An isoleucine juts from a loop of the target, a DUF3303 domain-containing protein from a Candidatus Bathyarchaeota archaeon. Nearby lie a helix carrying both charged and oily side chains and the edge of a β-sheet. An 86-residue minibinder is modelled across this surface, touching it with its first and third helices.

The target's sequence: MKYIMYWSIDPQNLDAALEKLQKIVPDESGRYPKKMSESYSLAGELNGFRLVEASEEQLRNLMAETIPEVQFSYVPIFEFPKIAKTYSESQK

The starting binder: SIAARTLRASQLLWRLLKIIKEGSDPAAQREARAVYEQLSRLARSILEALDAMPDSEEVRVNREIVETFARIGREDLEAYEARLAN

Here is the predicted structure of the unmutated complex.
């Protein structure tokens, strides 16, 4: 399933968060959500997002290994043409 | 919006899992249960809203995600409470 994955790091935890992420980000075993985009942050903040494709197991693994240093939250996302079709059909 | 409520459910799940990982005292157990109750109520609200919409892939996927958040929360809370009962 495809998500926008929001991430947030408390500045107090930055070093510990980066230490965990150093092992997770390059992992290619399929244990963690697959990146669909680069990670972006808001200017001057330790929070941002990345687009990912993930199974339930991948979500569980990421959260279990990064709590509490990184907060992850997820919203499902869809391509715009599909949303436009769904909206058009719901107006009937 | 349904998307905003889905994000909030994801945030409640994160908070629940944080309490479970970090706390074991009676106050932490009460807080974990209270956060799960908030997640469960929000998930039900989202599912009711989705059930009122015409069937679509987006509705089905959003339902599956919200059900997944609630399931993870329930299973992990149950395991936590069982672990602490011993």
């Amino acid at each position: 399933m495809k998500y926008i994955m929001y991430w947030s790091i408390d500045p107090q935890n930055l070093d510990a968060a980066l230490e965990k992420l150093q092992k997770i980000v390059p992992d290619e075993s399929g244990r963690y959500p697959k990146k669909m985009s680069e990670s972006y942050s808001l200017a001057g903040e330790l929070n941002g997002f990345r687009l990912v494709e993930a199974s339930e197991e991948q979500l569980r693994n990421l959260m279990a290994e990064t709590i509490p240093e990184v907060q992850f939250s997820y919203v499902p996302i869809f391509e715009f043409p599909k949303i436009a079709k769904t909206y058009s059909e719901s107006q009937k | 919006s349904i998307a905003a409520r889905t994000l909030r459910a994801s945030q409640l799940l994160w908070r629940l899992l944080k309490i479970i990982k970090e706390g074991s005292d009676p106050a932490a157990q009460r807080e974990a249960r209270a956060v799960y109750e908030q997640l469960s109520r929000l998930a039900r609200s989202i599912l009711e809203a989705l059930d009122a919409m015409p069937d679509s892939e987006e509705v089905r996927v959003n339902r599956e995600i919200v059900e997944t958040f609630a399931r993870i929360g329930r299973e992990d809370l149950e395991a936590y409470e069982a672990r602490l009962a011993n």

Every structure and every effect on binding described here comes from computational prediction, with nothing measured in the lab. Each design makes one or two replacements in the parent, meaning the best binder so far.

## Histidine at 71

What does R71→H do in the binder's third helix? The design is predicted to bind far worse. In the parent, R71 forms a salt bridge with the target's E56, while the histidine version has no reliable placement on the target. Histidine is shorter and mostly uncharged at neutral pH, so it probably supplies neither the reach nor the charge for that pairing. R71 stays.

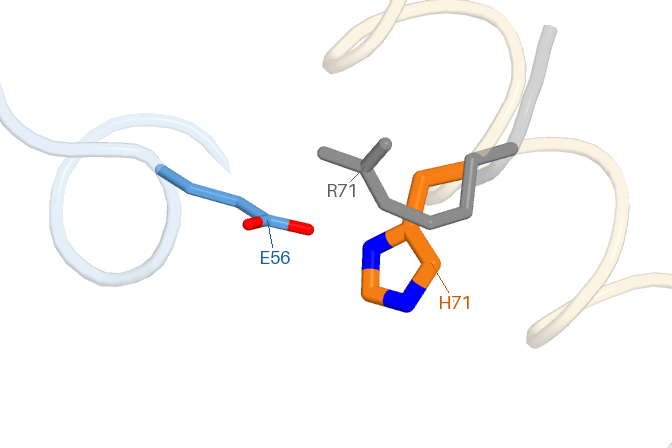
R71→H beside the target's E56, with the old side chain in gray, the new one in orange and the target residue in blue. The close-ups each come from a single predicted structure, whose polar contacts are dashed; the text goes by what most predictions agree on, which may be fewer bonds.

## Tryptophan at 7, alanine at 56

How does the binder take L7→W in its first helix, along with S56→A in a loop? It underperforms badly in silico. The parent's L7 nestles against the target's Y6, S73 and V75, whereas its S56 only grazes the target's T86. No convincing complex emerges after the change. An indole ring crowding the sheet is a plausible cause, though neither replacement is tested alone. Both are dropped.

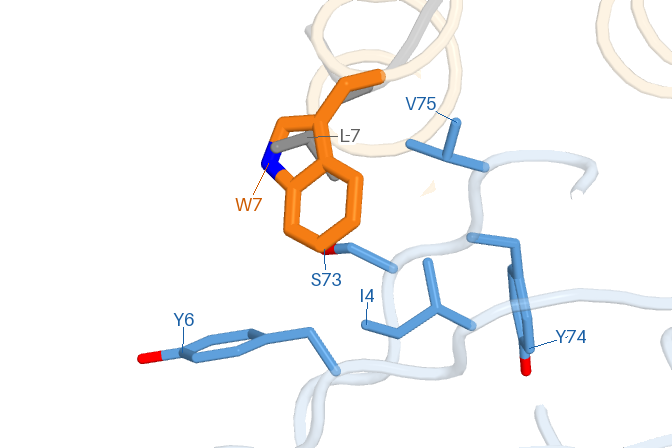
L7→W among target residues including Y6, S73 and V75.

## Tyrosine at 10, threonine at 11

What about S10→Y and Q11→T, neighbours on the first helix? By the model, this design is much less likely to bind. The binder's S10 sits against the target's S73 and hydrogen-bonds to the backbone of Y74, while its Q11 just brushes the target's Q71 and S73. The variant's position is too uncertain to give new contacts, but a serine so near a strand may leave little room for a ring. The parent stands.

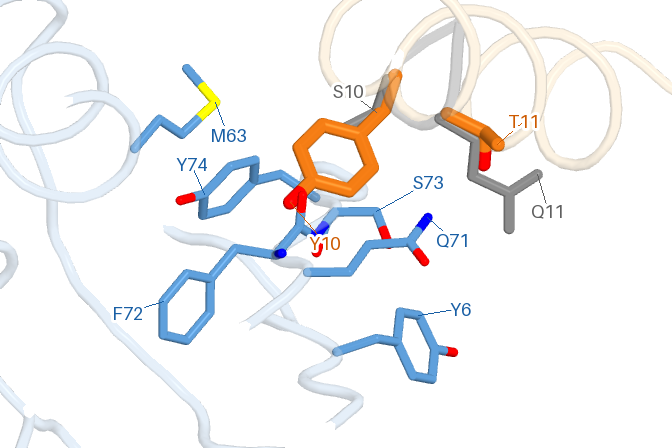
S10→Y and Q11→T laid onto the parent's pose, near the target's Q71, S73 and Y74.

## Alanine at 11, arginine at 14

Where does Q11→A paired with W14→R lead? Binding is predicted to be far weaker, and neither is kept. The binder's W14 lies against the target's I67 and Q71 and donates a hydrogen bond to the backbone of V70. With the replacements, the model cannot settle on a bound arrangement. Arginine can donate hydrogen bonds too, but is probably a poor substitute for a broad, largely nonpolar ring. The alanine's share is unknown.

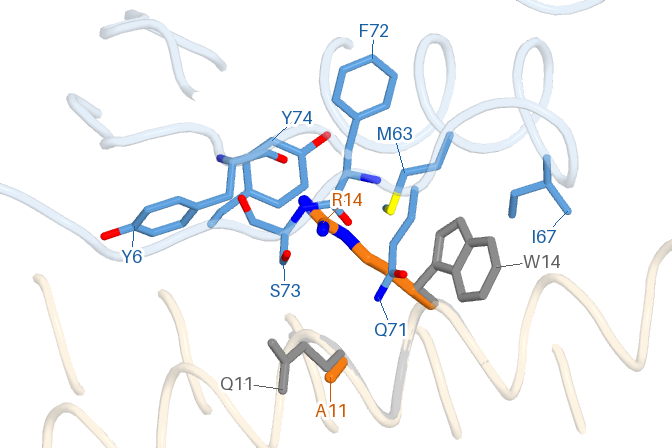
W14→R and Q11→A overlaid on the parent's pose, with target residues including M63, I67 and Q71.

## Serine at 68

Does T68→S, in the third helix, make a difference? The design is predicted to bind about as well as the parent. Threonine rests against the target's E56, and serine keeps that contact while adding a hydrogen bond to it. The new bond may gain little because both partners could otherwise bond to water. The parent is retained.

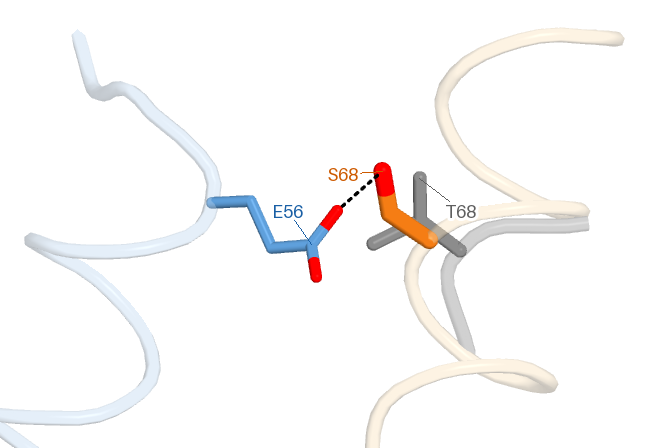
T68→S next to the target's E56.

## Serine at 14

What happens with W14→S on its own? The model makes binding far less likely. The binder's tryptophan touches the target's I67, Q71 and V70 backbone, and with serine there is no dependable docking at all. This single replacement shows that W14 matters in the prediction. Together with the arginine design, it suggests that the target's loop favors a large, flat, hydrophobic partner. W14 remains.

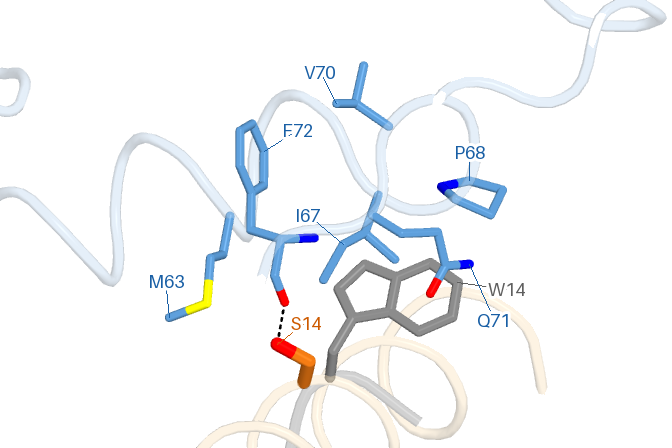
W14→S facing target residues including I67, P68, V70 and Q71.

## Valine at 7, glutamine at 71

How do L7→V and R71→Q fare, one on each contacting helix? Together they are predicted to bind much worse, so the parent carries on. The variant finds no clear seat on the target. Valine may fall short of the target's Y6, S73 and V75, which leucine reaches, and neutral glutamine cannot reproduce the salt bridge to the target's E56. Either loss, or both, could be responsible.

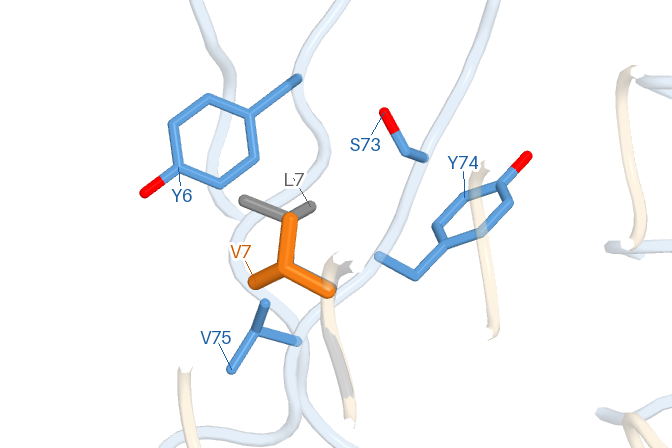
L7→V laid onto the parent's pose, by the target's Y6, S73, Y74 and V75.

## Glutamine at 57

What follows when E57→Q removes a charge early in the third helix? In silico, performance is essentially unchanged. The glutamate forms a salt bridge with the target's K82, whereas glutamine merely skims the target's F78. This bridge seems dispensable, perhaps because it lies at the wet margin of the interface. The replacement is not carried forward.

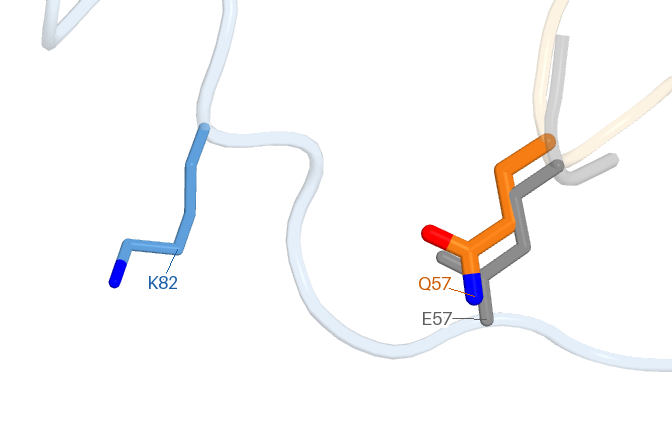
E57→Q with the target's K82.

## Methionine at 10

What does S10→M do by itself? The design is predicted to bind far more weakly. Serine fits against the target's S73 and bonds to its Y74 backbone, while the methionine variant cannot be placed with confidence. Like tyrosine, methionine is probably too bulky here, and it lacks a hydroxyl for that bond. S10 is kept.

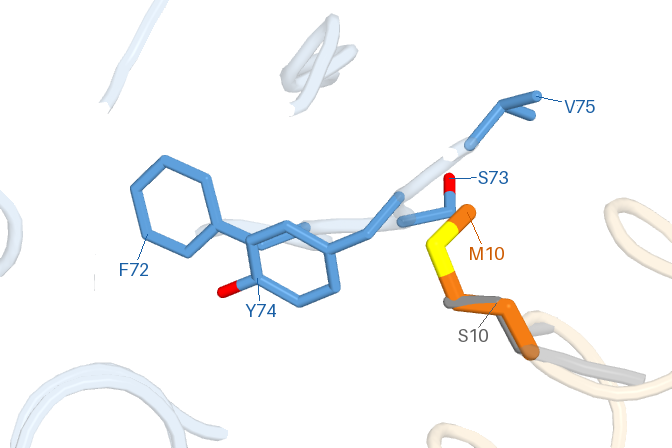
S10→M laid onto the parent's pose, alongside the target's F72, S73, Y74 and V75.

## Proline at 3, isoleucine at 68

And A3→P, near the start of the first helix, combined with T68→I? This design is predicted to bind better and becomes the parent. The contacts do not explain why: binder position 3 still only grazes the target's V75, and position 68 still leans on the target's E56. Proline is often comfortable in a helix's first turn, and isoleucine suits a helix better than threonine does, so either might help.

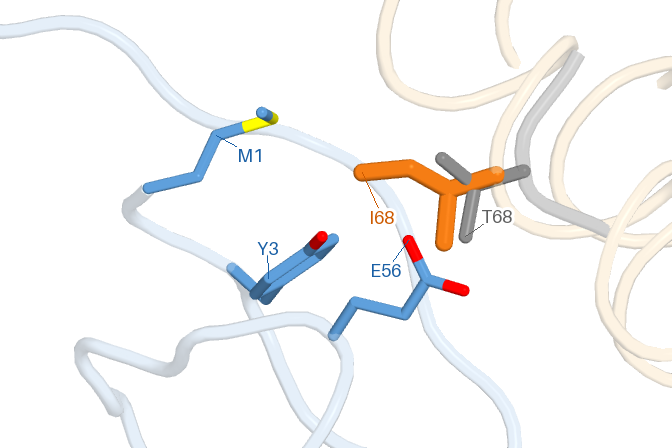
T68→I near the target's M1, Y3 and E56.

## Lysine at 22, tyrosine at 64

What comes of E22→K in the first helix and E64→Y in the third? The pair underperforms by a wide margin in silico and is discarded. In the parent, E22 touches the target's P68 and E64 touches its M1. The variant yields no trustworthy complex. A lysine could be unwelcome near the target's K20, or the tyrosine could crowd M1, but the two effects cannot be separated.

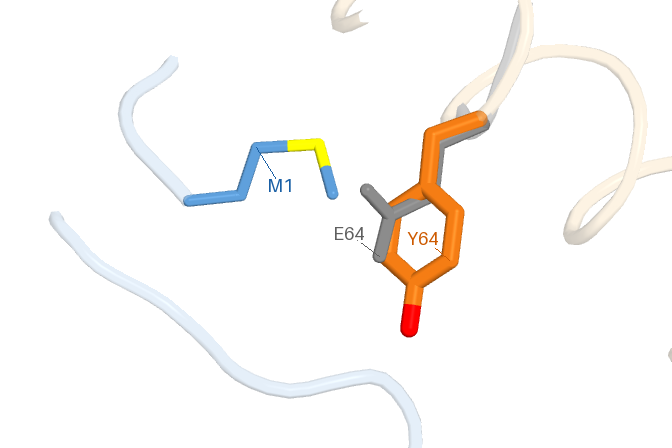
E64→Y overlaid on the parent's pose, beside the target's M1.

## Valine at 6, methionine at 72

How about T6→V in the first helix with I72→M in the third? Tighter binding is predicted, and both pass into the new parent. Threonine rested on the target's P76, whereas valine only brushes it and Y74. Methionine keeps isoleucine's contact with the target's R60 but not with E56.

Elsewhere, the binder's W14 gains the target's M63, and its V61 gains the target's P76. Its L7 and S10 stop packing against the target's S73 and Y74, respectively. The binder may be settling toward more hydrophobic contact, though neither replacement can be credited alone.

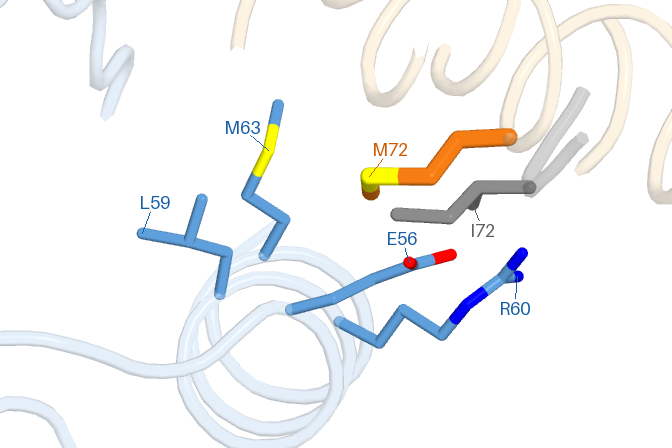
I72→M with the target's E56, L59, R60 and M63.

## Aspartate at 18

What is the effect of K18→D, a charge reversal in the first helix? The design is predicted to bind worse, so lysine stays. K18 lies along the target's I67 and P68, while aspartate reaches only I67. Lysine's long hydrocarbon stem probably suits this nonpolar loop better than a short acid does.

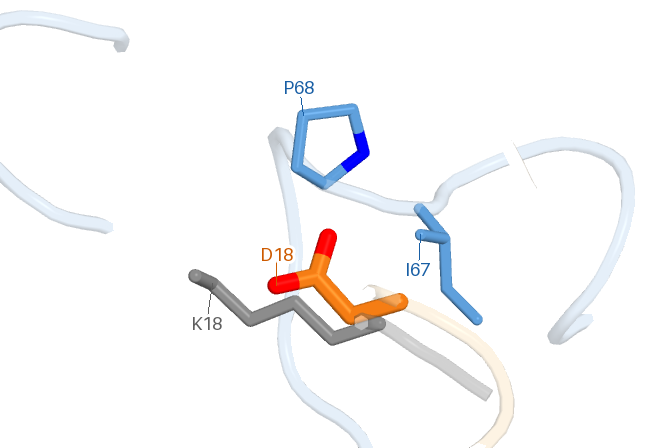
K18→D by the target's I67 and P68.

## Tyrosines at 22 and 75

Where do E22→Y and E75→Y, on the first and third helices, leave the binder? It is much less likely to bind, by the model, and the parent is unchanged. Y22 keeps the contact with the target's P68, and adds packing and a backbone hydrogen bond at its I67. But Y75 scarcely meets the target's R60, with which glutamate formed a salt bridge, and the binder's V61 loses the target's F78. The lost bridge may outweigh both the new contacts and any relief of repulsion from the target's E56, though neither tyrosine is tested alone.

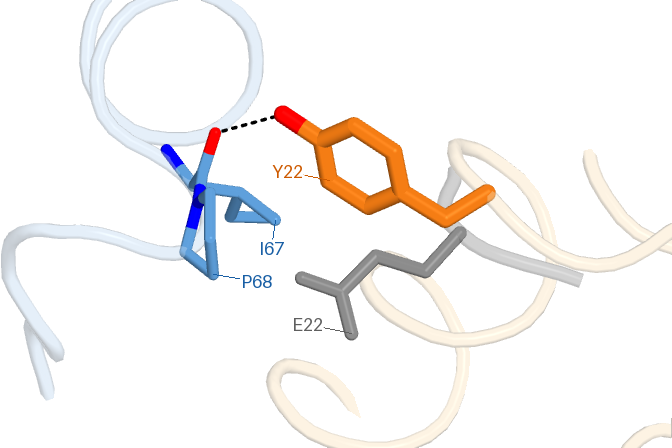
E22→Y next to the target's I67 and P68.

## Aspartate at 71, tyrosine at 72

What do the adjacent replacements R71→D and M72→Y bring? Predicted binding is far worse, and both are left behind. The parent's R71 pairs with the target's E56 and its M72 lies against the target's R60, but the variant's placement is unresolved. Aspartate would face a like charge, and tyrosine may add crowding. As with histidine and glutamine at 71, a design without the arginine fares poorly.

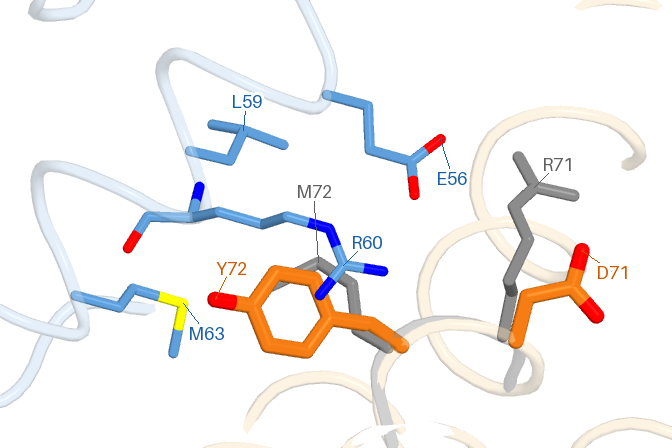
M72→Y and R71→D laid onto the parent's pose, with the target's E56, L59, R60 and M63.

## Alanine at 65

What happens with I65→A in the third helix? The design outperforms the parent in silico and takes its place. Isoleucine touches the target's M1, Y3 and P76, and alanine keeps only P76. Over on the first helix, however, the binder's V6, L7 and S10 gain packing against the target's P76, S73 and Y74, respectively. The smaller side chain probably lets that helix sit more snugly on the strand.

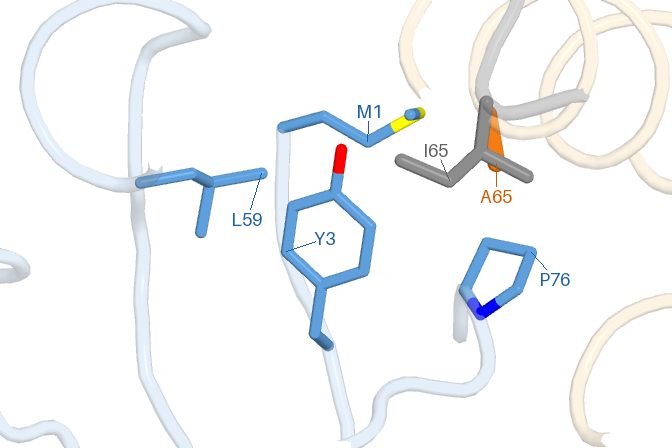
I65→A among the target's M1, Y3, L59 and P76.

## What this target wants

The best design carries A3→P, T6→V, I65→A, T68→I and I72→M. It has a confidently modelled interface and is predicted to bind far better than the starting binder.

Its sequence: SIPARVLRASQLLWRLLKIIKEGSDPAAQREARAVYEQLSRLARSILEALDAMPDSEEVRVNREAVEIFARMGREDLEAYEARLAN

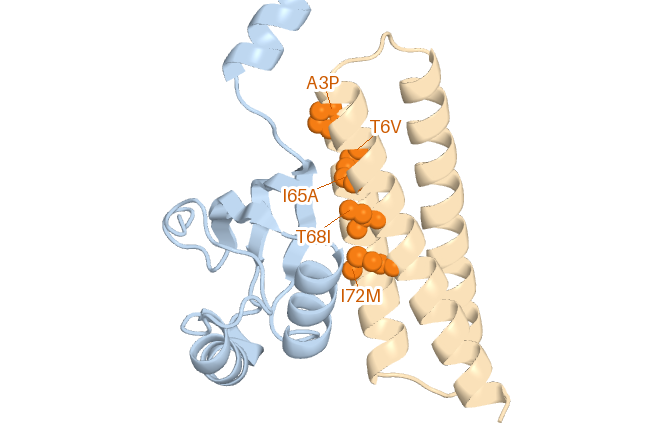
The final complex, with the target in pale blue, the binder in pale orange and the side chains that differ from the start as orange spheres.

On the binder's first helix, the predictions favor a leucine at 7 against the target's sheet, a small hydrogen-bonding serine at 10 by the target's Y74 backbone, and a tryptophan at 14 across the target's M63 and I67. Bulk at 10 and the loss of the ring at 14 are each costly alone, while the evidence at 7 comes from paired replacements. At 18, a long lysine is preferred to aspartate.

On the third helix, they favor arginine at 71 opposite the target's E56 and, less certainly, glutamate at 75 opposite its R60. Alanine beats isoleucine at 65. Isoleucine at 68 and methionine at 72 belong to improved designs, though each arrived with a partner, and the charge at 57 appears optional. Every design that introduces a tyrosine or tryptophan does much worse, always alongside a second replacement, so the model's lesson is to be wary of new large rings, keep the central charge pairs and leave the helices room to settle.